The target is a RidA family protein from Alphaproteobacteria.

Target sequence: MIRTAILTAFALIGLSHSAHAQQAFIPEGQEGFYEQFRAAPAIRAGDFVHISGVVGYIRSDQERTPDAYESAIRDTFERVESVLNEAGTSWSDVVEMTSFHVDMRAHQEIFRSVREEFVTEHPYPAWTGIGVERLWSDALFVEIRVIAYVGEDE

Starting binder: VDLRKLPYIDADLELDGKEGVLHIELDEDGNPIFVIIFILKEQDPLLMKNIKHRYDEDGNLILEMTDAKGNEYVFRVDRNKKAYLLSEKKAR

The predicted pose of the binder on its target:
């Protein structure tokens, strides 16, 4: 797609850059997410990597105990990390986090505690946690969306 | 539970050794109108096409459908919202 072709910030360009596209990152096994739902698991645009929401789940036949929530939440954070790594980033690069919770009171303290294991580096990211009625299916009780900044490697 | 009376069904399933959910949206008459297999750990939705259905004598929902790659599936969804793969024919 053509971006702003007349950007003074990038020199007075009469010369086109080549087709400079956003760069999608598709972990193995997430091709259906990308192709059929037209959502990138991760996409880099400029200095930012945007991660589609990663869902945490407890099967309907499992009892929703504190231990089940903790295990599922930790797994969710680990899977966010895996997508971040696929895109060449890490939790330390995250500048914004949004978490969506079904039945938030049932697991909010567990969520906060597990989050402390992954969000360890200053400055901490912005964070919004919000309760919602339902995610895409009844097995899903949490979803984590992050944005990472990758502008300075050194 | 009477599956026909639900607005949707989220049925637990296992597909190719992986945990998933068979998500089925139903119309007012209990007909499936939208079906996804969602592989949970990989977060991989498989949109189903060519959906044919019936309800058996015990009230189980029998679904025949294909994914975008042409793989064919037959599932039985029981009244406890458990999905059982009855047959799978991989496109090659």
């Amino acid at each position: 797609m053509i971006r702003t072709a007349i950007l003074t910030a990038f020199a007075l360009i009469g010369l086109s850059h080549s087709a400079h596209a956003q760069q999608a990152f598709i972990p193995e096994g997430q091709e259906g997410f990308y192709e059929q739902f037209r959502a990138a698991p991760a996409i880099r645009a400029g200095d930012f990597v945007h991660i589609s929401g990663v869902v945490g789940y407890i099967r309907s036949d499992q009892e929703r105990t504190p231990d089940a929530y903790e295990s599922a939440i930790r797994d969710t954070f680990e899977r966010v990390e895996s997508v971040l790594n696929e895109a060449g980033t890490s939790w330390s690069d995250v500048v914004e986090m949004t978490s969506f919770h079904v039945d938030m009171r049932a697991h909010q303290e567990i969520f906060r505690s597990v989050r402390e294991e992954f969000v360890t580096e200053h400055p901490y990211p912005a964070w919004t946690g919000i309760g919602v009625e339902r995610l895409w299916s009844d097995a899903l009780f949490v979803e984590i969306r992050v944005i990472a900044y990758v502008g300075e490697d050194e | 539970v009477d599956l026909r009376k639900l607005p949707y069904i989220d049925a637990d399933l296992e597909l190719d050794g992986k945990e998933g959910v068979l998500h089925i949206e139903l119309d007012e008459d209990g007909n499936p109108i939208f079906v996804i297999i969602f592989i949970l750990k990989e977060q991989d939705p498989l949109l189903m096409k060519n959906i044919k259905h019936r309800y058996d004598e015990d009230g189980n929902l029998i679904l025949e459908m294909t994914d975008a790659k042409g793989n064919e599936y037959v599932f039985r969804v029981d009244r406890n919202k458990k999905a059982y793969l009855l047959s799978e024919k991989k496109a090659r």

All structures and binding effects described here are computed predictions, and none has been measured.

## Variant 1: Asp10→Gly

Asp10→Gly, in the binder's first strand, is predicted to impair binding severely. The aspartate forms a salt bridge with target Arg134, lies against Ser137 and Asp138, and hydrogen-bonds to the Asp138 backbone. With glycine, the binder cannot be placed reliably. Losing these contacts and loosening the strand probably outweigh any relief of repulsion from Asp138. The starting design remains the parent.

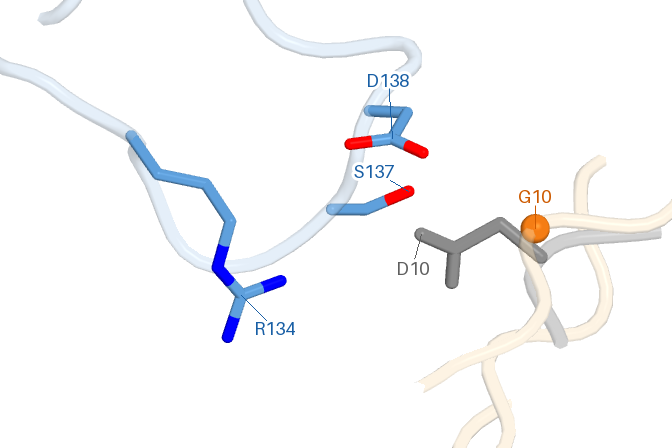
Asp10→Gly beside target Arg134, Ser137 and Asp138, with the old side chain in gray, the new residue in orange and target residues in blue. Only one of the repeated predictions is pictured each time, with dashes for its possible hydrogen bonds; the description keeps to bonds found in a majority of the models.

## Variant 2: Gln43→Glu

In the fourth strand, Gln43→Glu is also predicted to impair binding greatly. The glutamine rests against target Phe33, Val54 and Val55 and hydrogen-bonds to the backbone of Gly53 and Val55, whereas the variant has no dependable binding mode. Glutamate has a similar shape but cannot donate a hydrogen bond to a backbone carbonyl, and its charge is probably costly to bury. Gln43 stays.

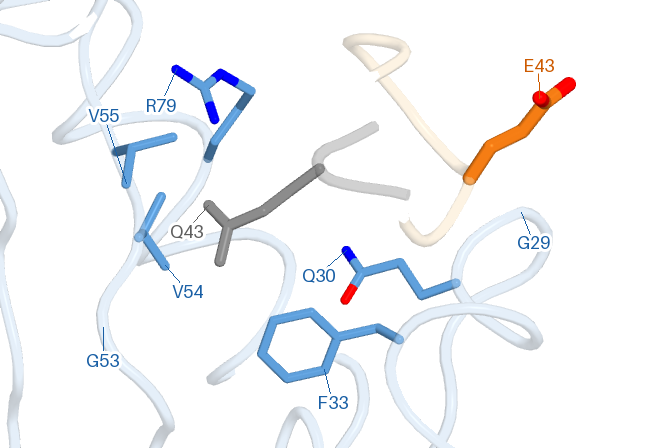
Gln43→Glu, overlaid on the parent's pose, with target residues including Phe33, Gly53, Val54 and Val55.

## Variant 3: Lys82→Arg

Lys82→Arg leaves predicted binding essentially unchanged. The lysine, in the eighth strand, has no persistent target contact, and arginine only grazes target Asp61. Exchanging positive side chains at the periphery seems to matter little, and the parent is kept.

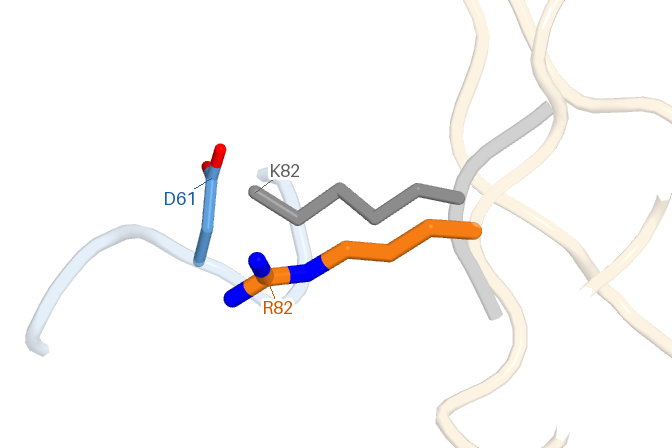
Lys82→Arg with target Asp61.

## Variant 4: Pro45→Phe

The fourth-strand substitution Pro45→Phe is predicted to improve binding. Proline contacts target Gly32, Phe33 and Phe37. Phenylalanine gives up Gly32 but keeps both aromatic partners, and its broad ring plausibly suits this hydrophobic helix face better. Elsewhere, binder Leu40 reaches target Arg59, while binder Asp44 and the Gln43 backbone engage target Gln30. This variant becomes the parent.

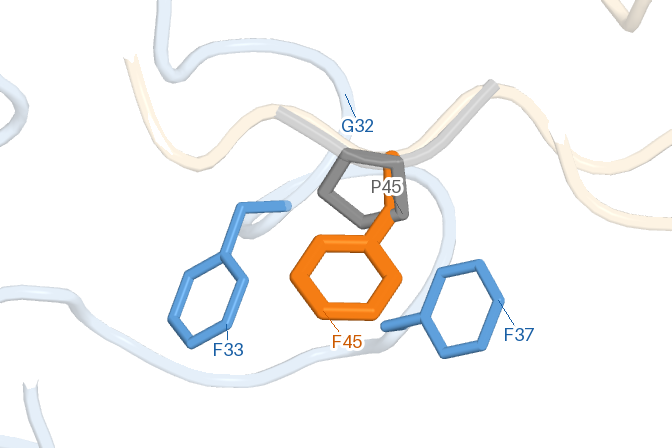
Pro45→Phe with target Gly32, Phe33 and Phe37.

## Variant 5: Asp12→Trp

A large impairment of binding is predicted for Asp12→Trp, in the first strand. Like the aspartate, tryptophan touches target Arg59 and hydrogen-bonds to Ser60, and it adds packing against Ser60 and Ala139. However, binder Leu40 loses target Arg59, and the binder's Gln43 backbone loses its bond to target Gln30. The bulky ring may shift the binder enough to disturb distant contacts. The substitution is dropped.

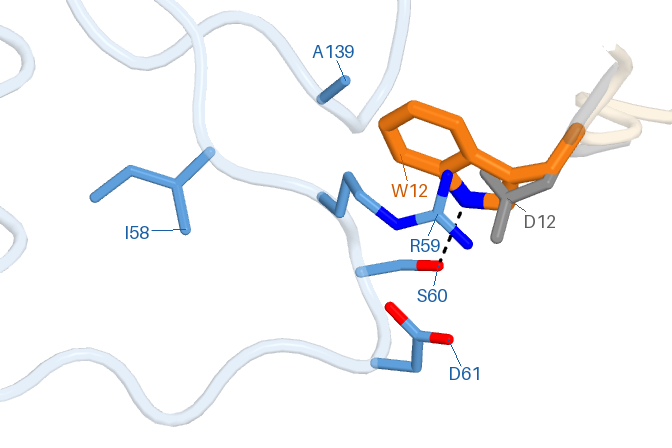
Asp12→Trp with target Ile58, Arg59, Ser60, Asp61 and Ala139.

## Variant 6: Ala83→Pro

With Ala83→Pro, binding is predicted to improve. Neither residue makes a lasting target contact from this eighth-strand position, so the effect is presumably indirect. Binder Asp12 gains a salt bridge with target Arg59, along with packing against Ser60 and a bond to its backbone. Meanwhile, binder Tyr8 and Asp10 lose target Arg134, and binder Gln43 loses its backbone bond to target Gln30. This mixed exchange does not clearly explain the gain. Pro83 joins Phe45 in the parent.

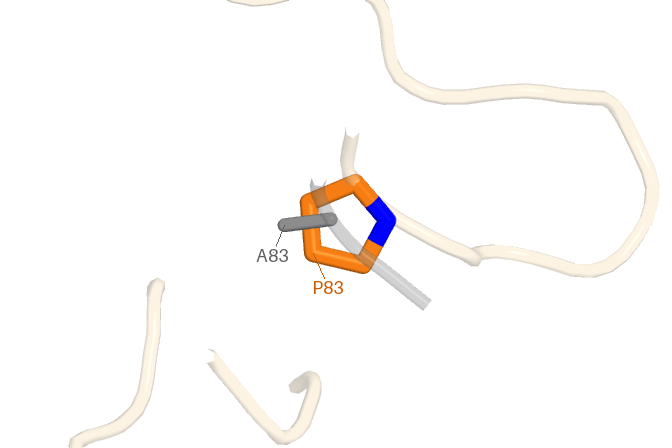
Ala83→Pro, with no target residue near enough to be drawn.

## Variant 7: Glu14→Asp

Glu14→Asp, in the first strand, is predicted to improve binding. The glutamate has no stable partner on the target, while aspartate forms a salt bridge with target Arg59. Binder Glu19 loses its own bridge to that arginine, so the shorter acid may simply offer a better-placed charge. Asp14 is carried forward.

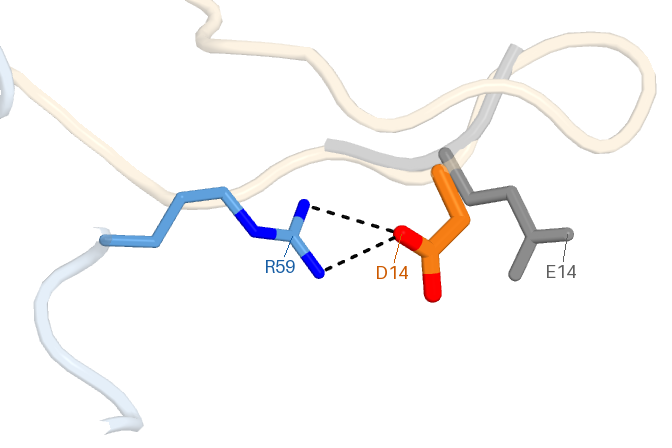
Glu14→Asp with target Arg59.

## Variant 8: Glu42→Thr

The loop substitution Glu42→Thr is predicted to impair binding. Glutamate only brushes target Gly29 and Gln30, whereas threonine's backbone hydrogen-bonds to Gln30. Binder Glu19 regains its bridge to target Arg59, and binder Leu47 meets target Phe37. Against this, packing is lost between binder Asp12 and target Ser60, and between binder Lys41 and target Tyr57. A β-branched residue may reshape the loop unfavorably, though the contacts leave the cause open. Glu42 is retained.

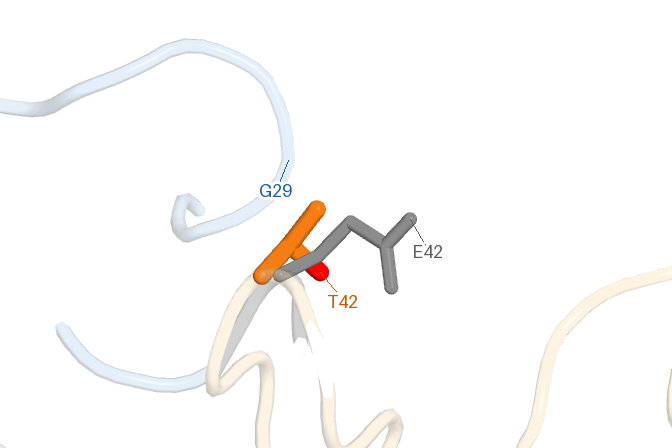
Glu42→Thr with target Gly29.

## Variant 9: Leu40→His

In the same loop, Leu40→His impairs predicted binding. Leucine nestles against target Tyr57 and Arg59. Histidine keeps Tyr57 but loses Arg59, and it hydrogen-bonds to target Asp75 and, through its backbone, Arg79. Binder Glu19 trades its hydrogen bond to target Tyr57 for packing, and binder Phe38 moves from target Trp136 and Ser137 to Val55. The new polar bonds apparently do not repay the disturbance to leucine's nonpolar fit, and the parent stands.

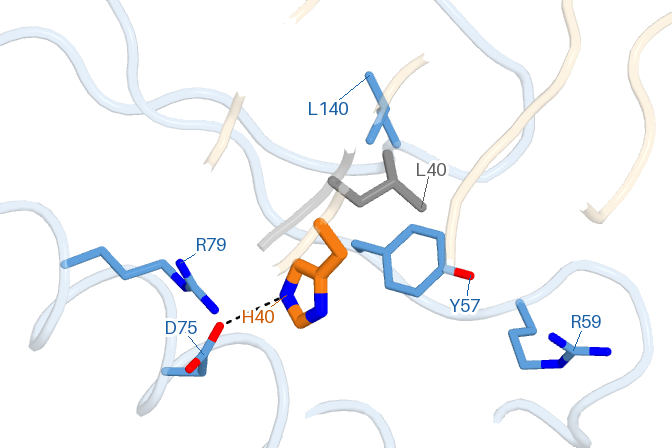
Leu40→His with target Tyr57, Arg59, Asp75, Arg79 and Leu140.

## Variant 10: Leu40→Lys

Leu40→Lys is predicted to impair binding sharply. No reliable pose emerges to show what replaces leucine's packing against target Tyr57 and Arg59. A positive charge beside Arg59 is probably unfavorable, and together with histidine, this result suggests a site that prefers a neutral, hydrophobic side chain. Leu40 stays.

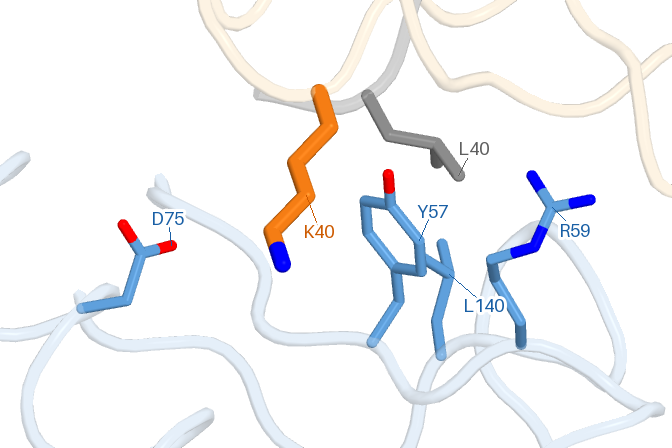
Leu40→Lys with target Tyr57, Arg59, Asp75 and Leu140.

## Variant 11: Gln43→Asn

Shortening the amide with Gln43→Asn is predicted to impair binding. Asparagine preserves the hydrogen bonds to the target backbone at Gly53 and Val55 and the contact with Val54. Its neighbors shift, however: binder Lys41 and Phe45 lose target Tyr57 and Val55, respectively, as binder Glu42 and Asp44 gain contacts with target Gln30 and Gly32. The shorter side chain may pull this segment out of position to reach the same partners. The parent keeps glutamine.

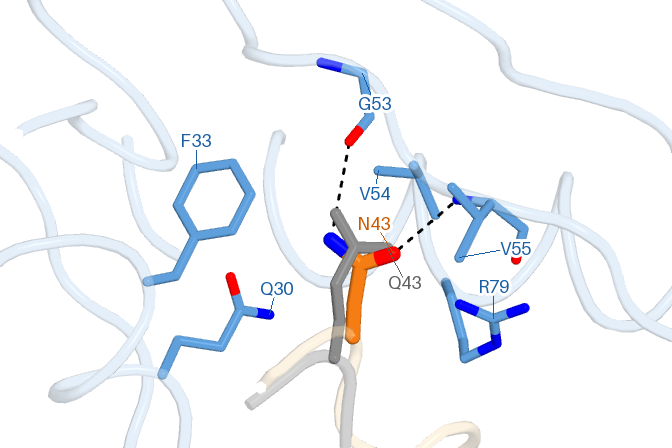
Gln43→Asn with target residues including Gln30, Gly53, Val54 and Val55.

## Variant 12: Glu19→Trp

Glu19→Trp, in the second strand, is expected to impair binding greatly. Glutamate hydrogen-bonds to target Tyr57 and lies against Arg59, while tryptophan touches both without that bond. Binder Leu40 and Lys41 gain contacts, but binder Asp12 loses its packing against target Arg59 and Ser60 and its bond to the Ser60 backbone. The indole probably crowds the region around Arg59. It is not kept.

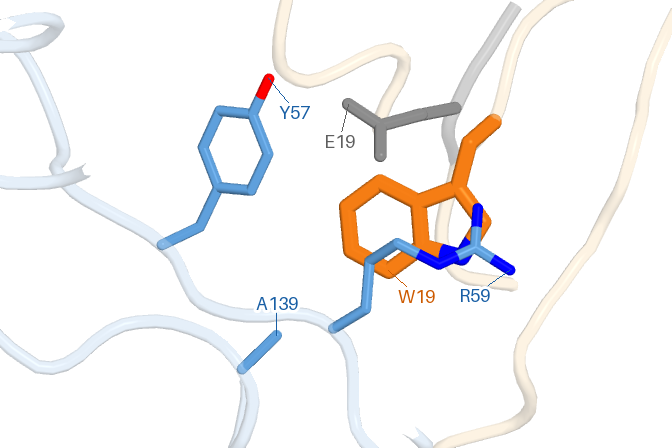
Glu19→Trp with target Tyr57, Arg59 and Ala139.

## Variant 13: Asp12→Pro

For Asp12→Pro, predicted binding is about the same as the parent's. The aspartate now contacts target Arg59 and Ser60, with hydrogen bonds to the Ser60 side chain and the Ser60 and Asp61 backbones. Proline simply rests against Arg59 and Asp61. Its compact, rigid ring and the removal of a negative charge near Asp61 may offset the lost bonds. The parent is unchanged.

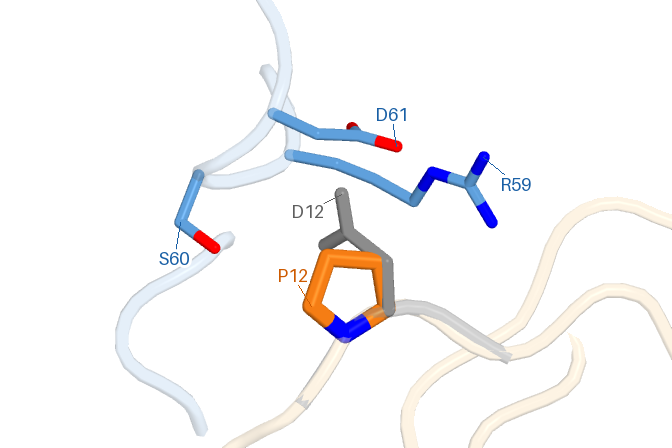
Asp12→Pro with target Arg59, Ser60 and Asp61.

## Variant 14: Asp12→Glu

Lengthening the acid with Asp12→Glu is predicted to impair binding. Glutamate keeps the bonds to target Ser60 and forms a salt bridge with Arg59, but loses the Asp61 backbone. Binder Ile36, Leu40 and Phe45 also lose packing against target Trp136, Arg59 and Val55, respectively, despite some gains elsewhere. Alongside tryptophan and proline, this suggests that compactness matters more than charge here. Asp12 remains.

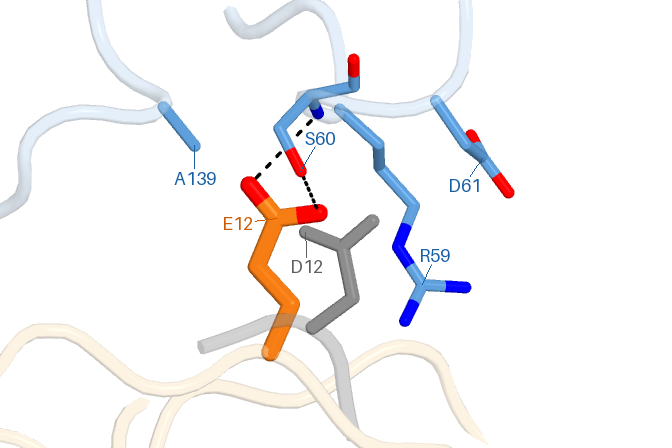
Asp12→Glu with target Arg59, Ser60, Asp61 and Ala139.

## Variant 15: His23→Tyr

Impaired binding is predicted for the second-strand substitution His23→Tyr. Histidine only skims target Arg134, Trp136 and Ser137, and tyrosine likewise skims the first two. Nearby, binder Tyr8 loses its hydrogen bond and packing with target Asp138, and binder Asp10 replaces Glu25 as the salt-bridge partner of target Arg134. The larger ring may unsettle its neighbors while contributing little itself. His23 is kept.

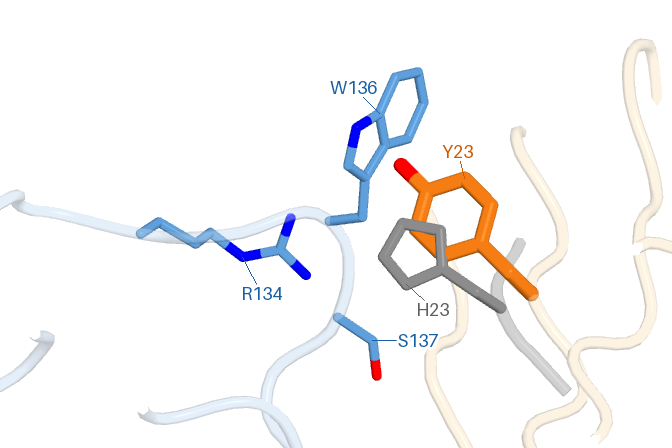
His23→Tyr with target Arg134, Trp136 and Ser137.

## Variant 16: Tyr8→Phe

Tyr8→Phe, in the first strand, is predicted to impair binding severely. Tyrosine lies against target Asp138 and hydrogen-bonds to it, while the ring without its hydroxyl settles against Arg134. Binder Glu25 loses its bridge to that arginine, and binder Asp12 loses some contact with target Ser60 and Asp61. The hydroxyl appears to help hold this strand in position, and Tyr8 stays.

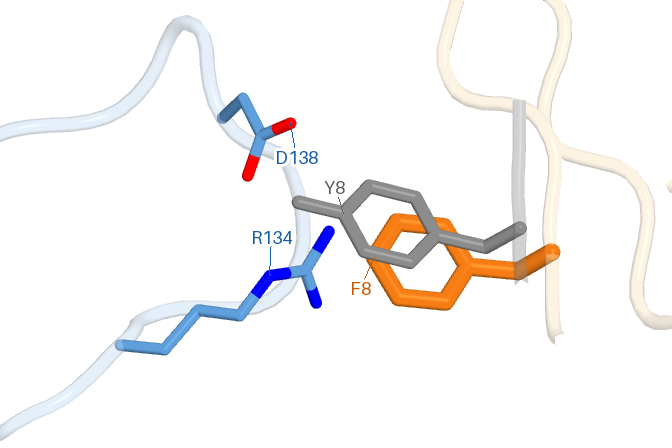
Tyr8→Phe with target Arg134 and Asp138.

## The final design

The best design is variant 7, which carries Glu14→Asp, Pro45→Phe and Ala83→Pro and is predicted to bind far better than the start, with a confidently modelled interface.

Final binder: VDLRKLPYIDADLDLDGKEGVLHIELDEDGNPIFVIIFILKEQDFLLMKNIKHRYDEDGNLILEMTDAKGNEYVFRVDRNKKPYLLSEKKAR

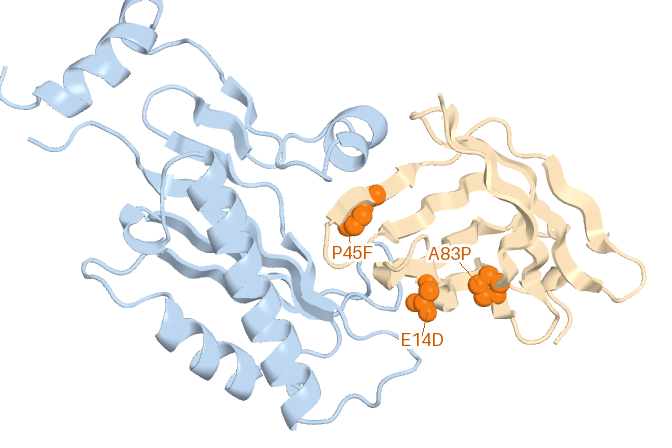
The final complex, with the target in pale blue, the binder in pale orange and the side chains that differ from the start as orange spheres.

## What this target wants from a binder

Along the first strand, the predictions favor precisely placed polar groups: the Tyr8 hydroxyl for target Asp138, Asp10 for target Ser137 and the Asp138 backbone, and Asp14 for target Arg59. Position 12 suits a compact residue, either aspartate or proline. On the next strand, binder Glu19 bonds to target Tyr57, and binder Glu25 pairs with target Arg134.

Elsewhere, they favor hydrophobic Leu40 against target Tyr57 and Arg59, the long, neutral amide of Gln43 for the target backbone at Gly53 and Val55, and aromatic Phe45 against target Phe33 and Phe37. Binder Phe34, Ile36 and Phe38 cover target Trp136, though no variant tests them. Pro83 is favored without any steady target contact.

The predictions argue against glycine at binder position 10, larger side chains at 12, 19 and 23, polar or positive residues at 40, threonine at 42, a charged or shorter side chain at 43, and removing the hydroxyl at 8. An added contact often fails to improve predicted binding when it displaces existing ones.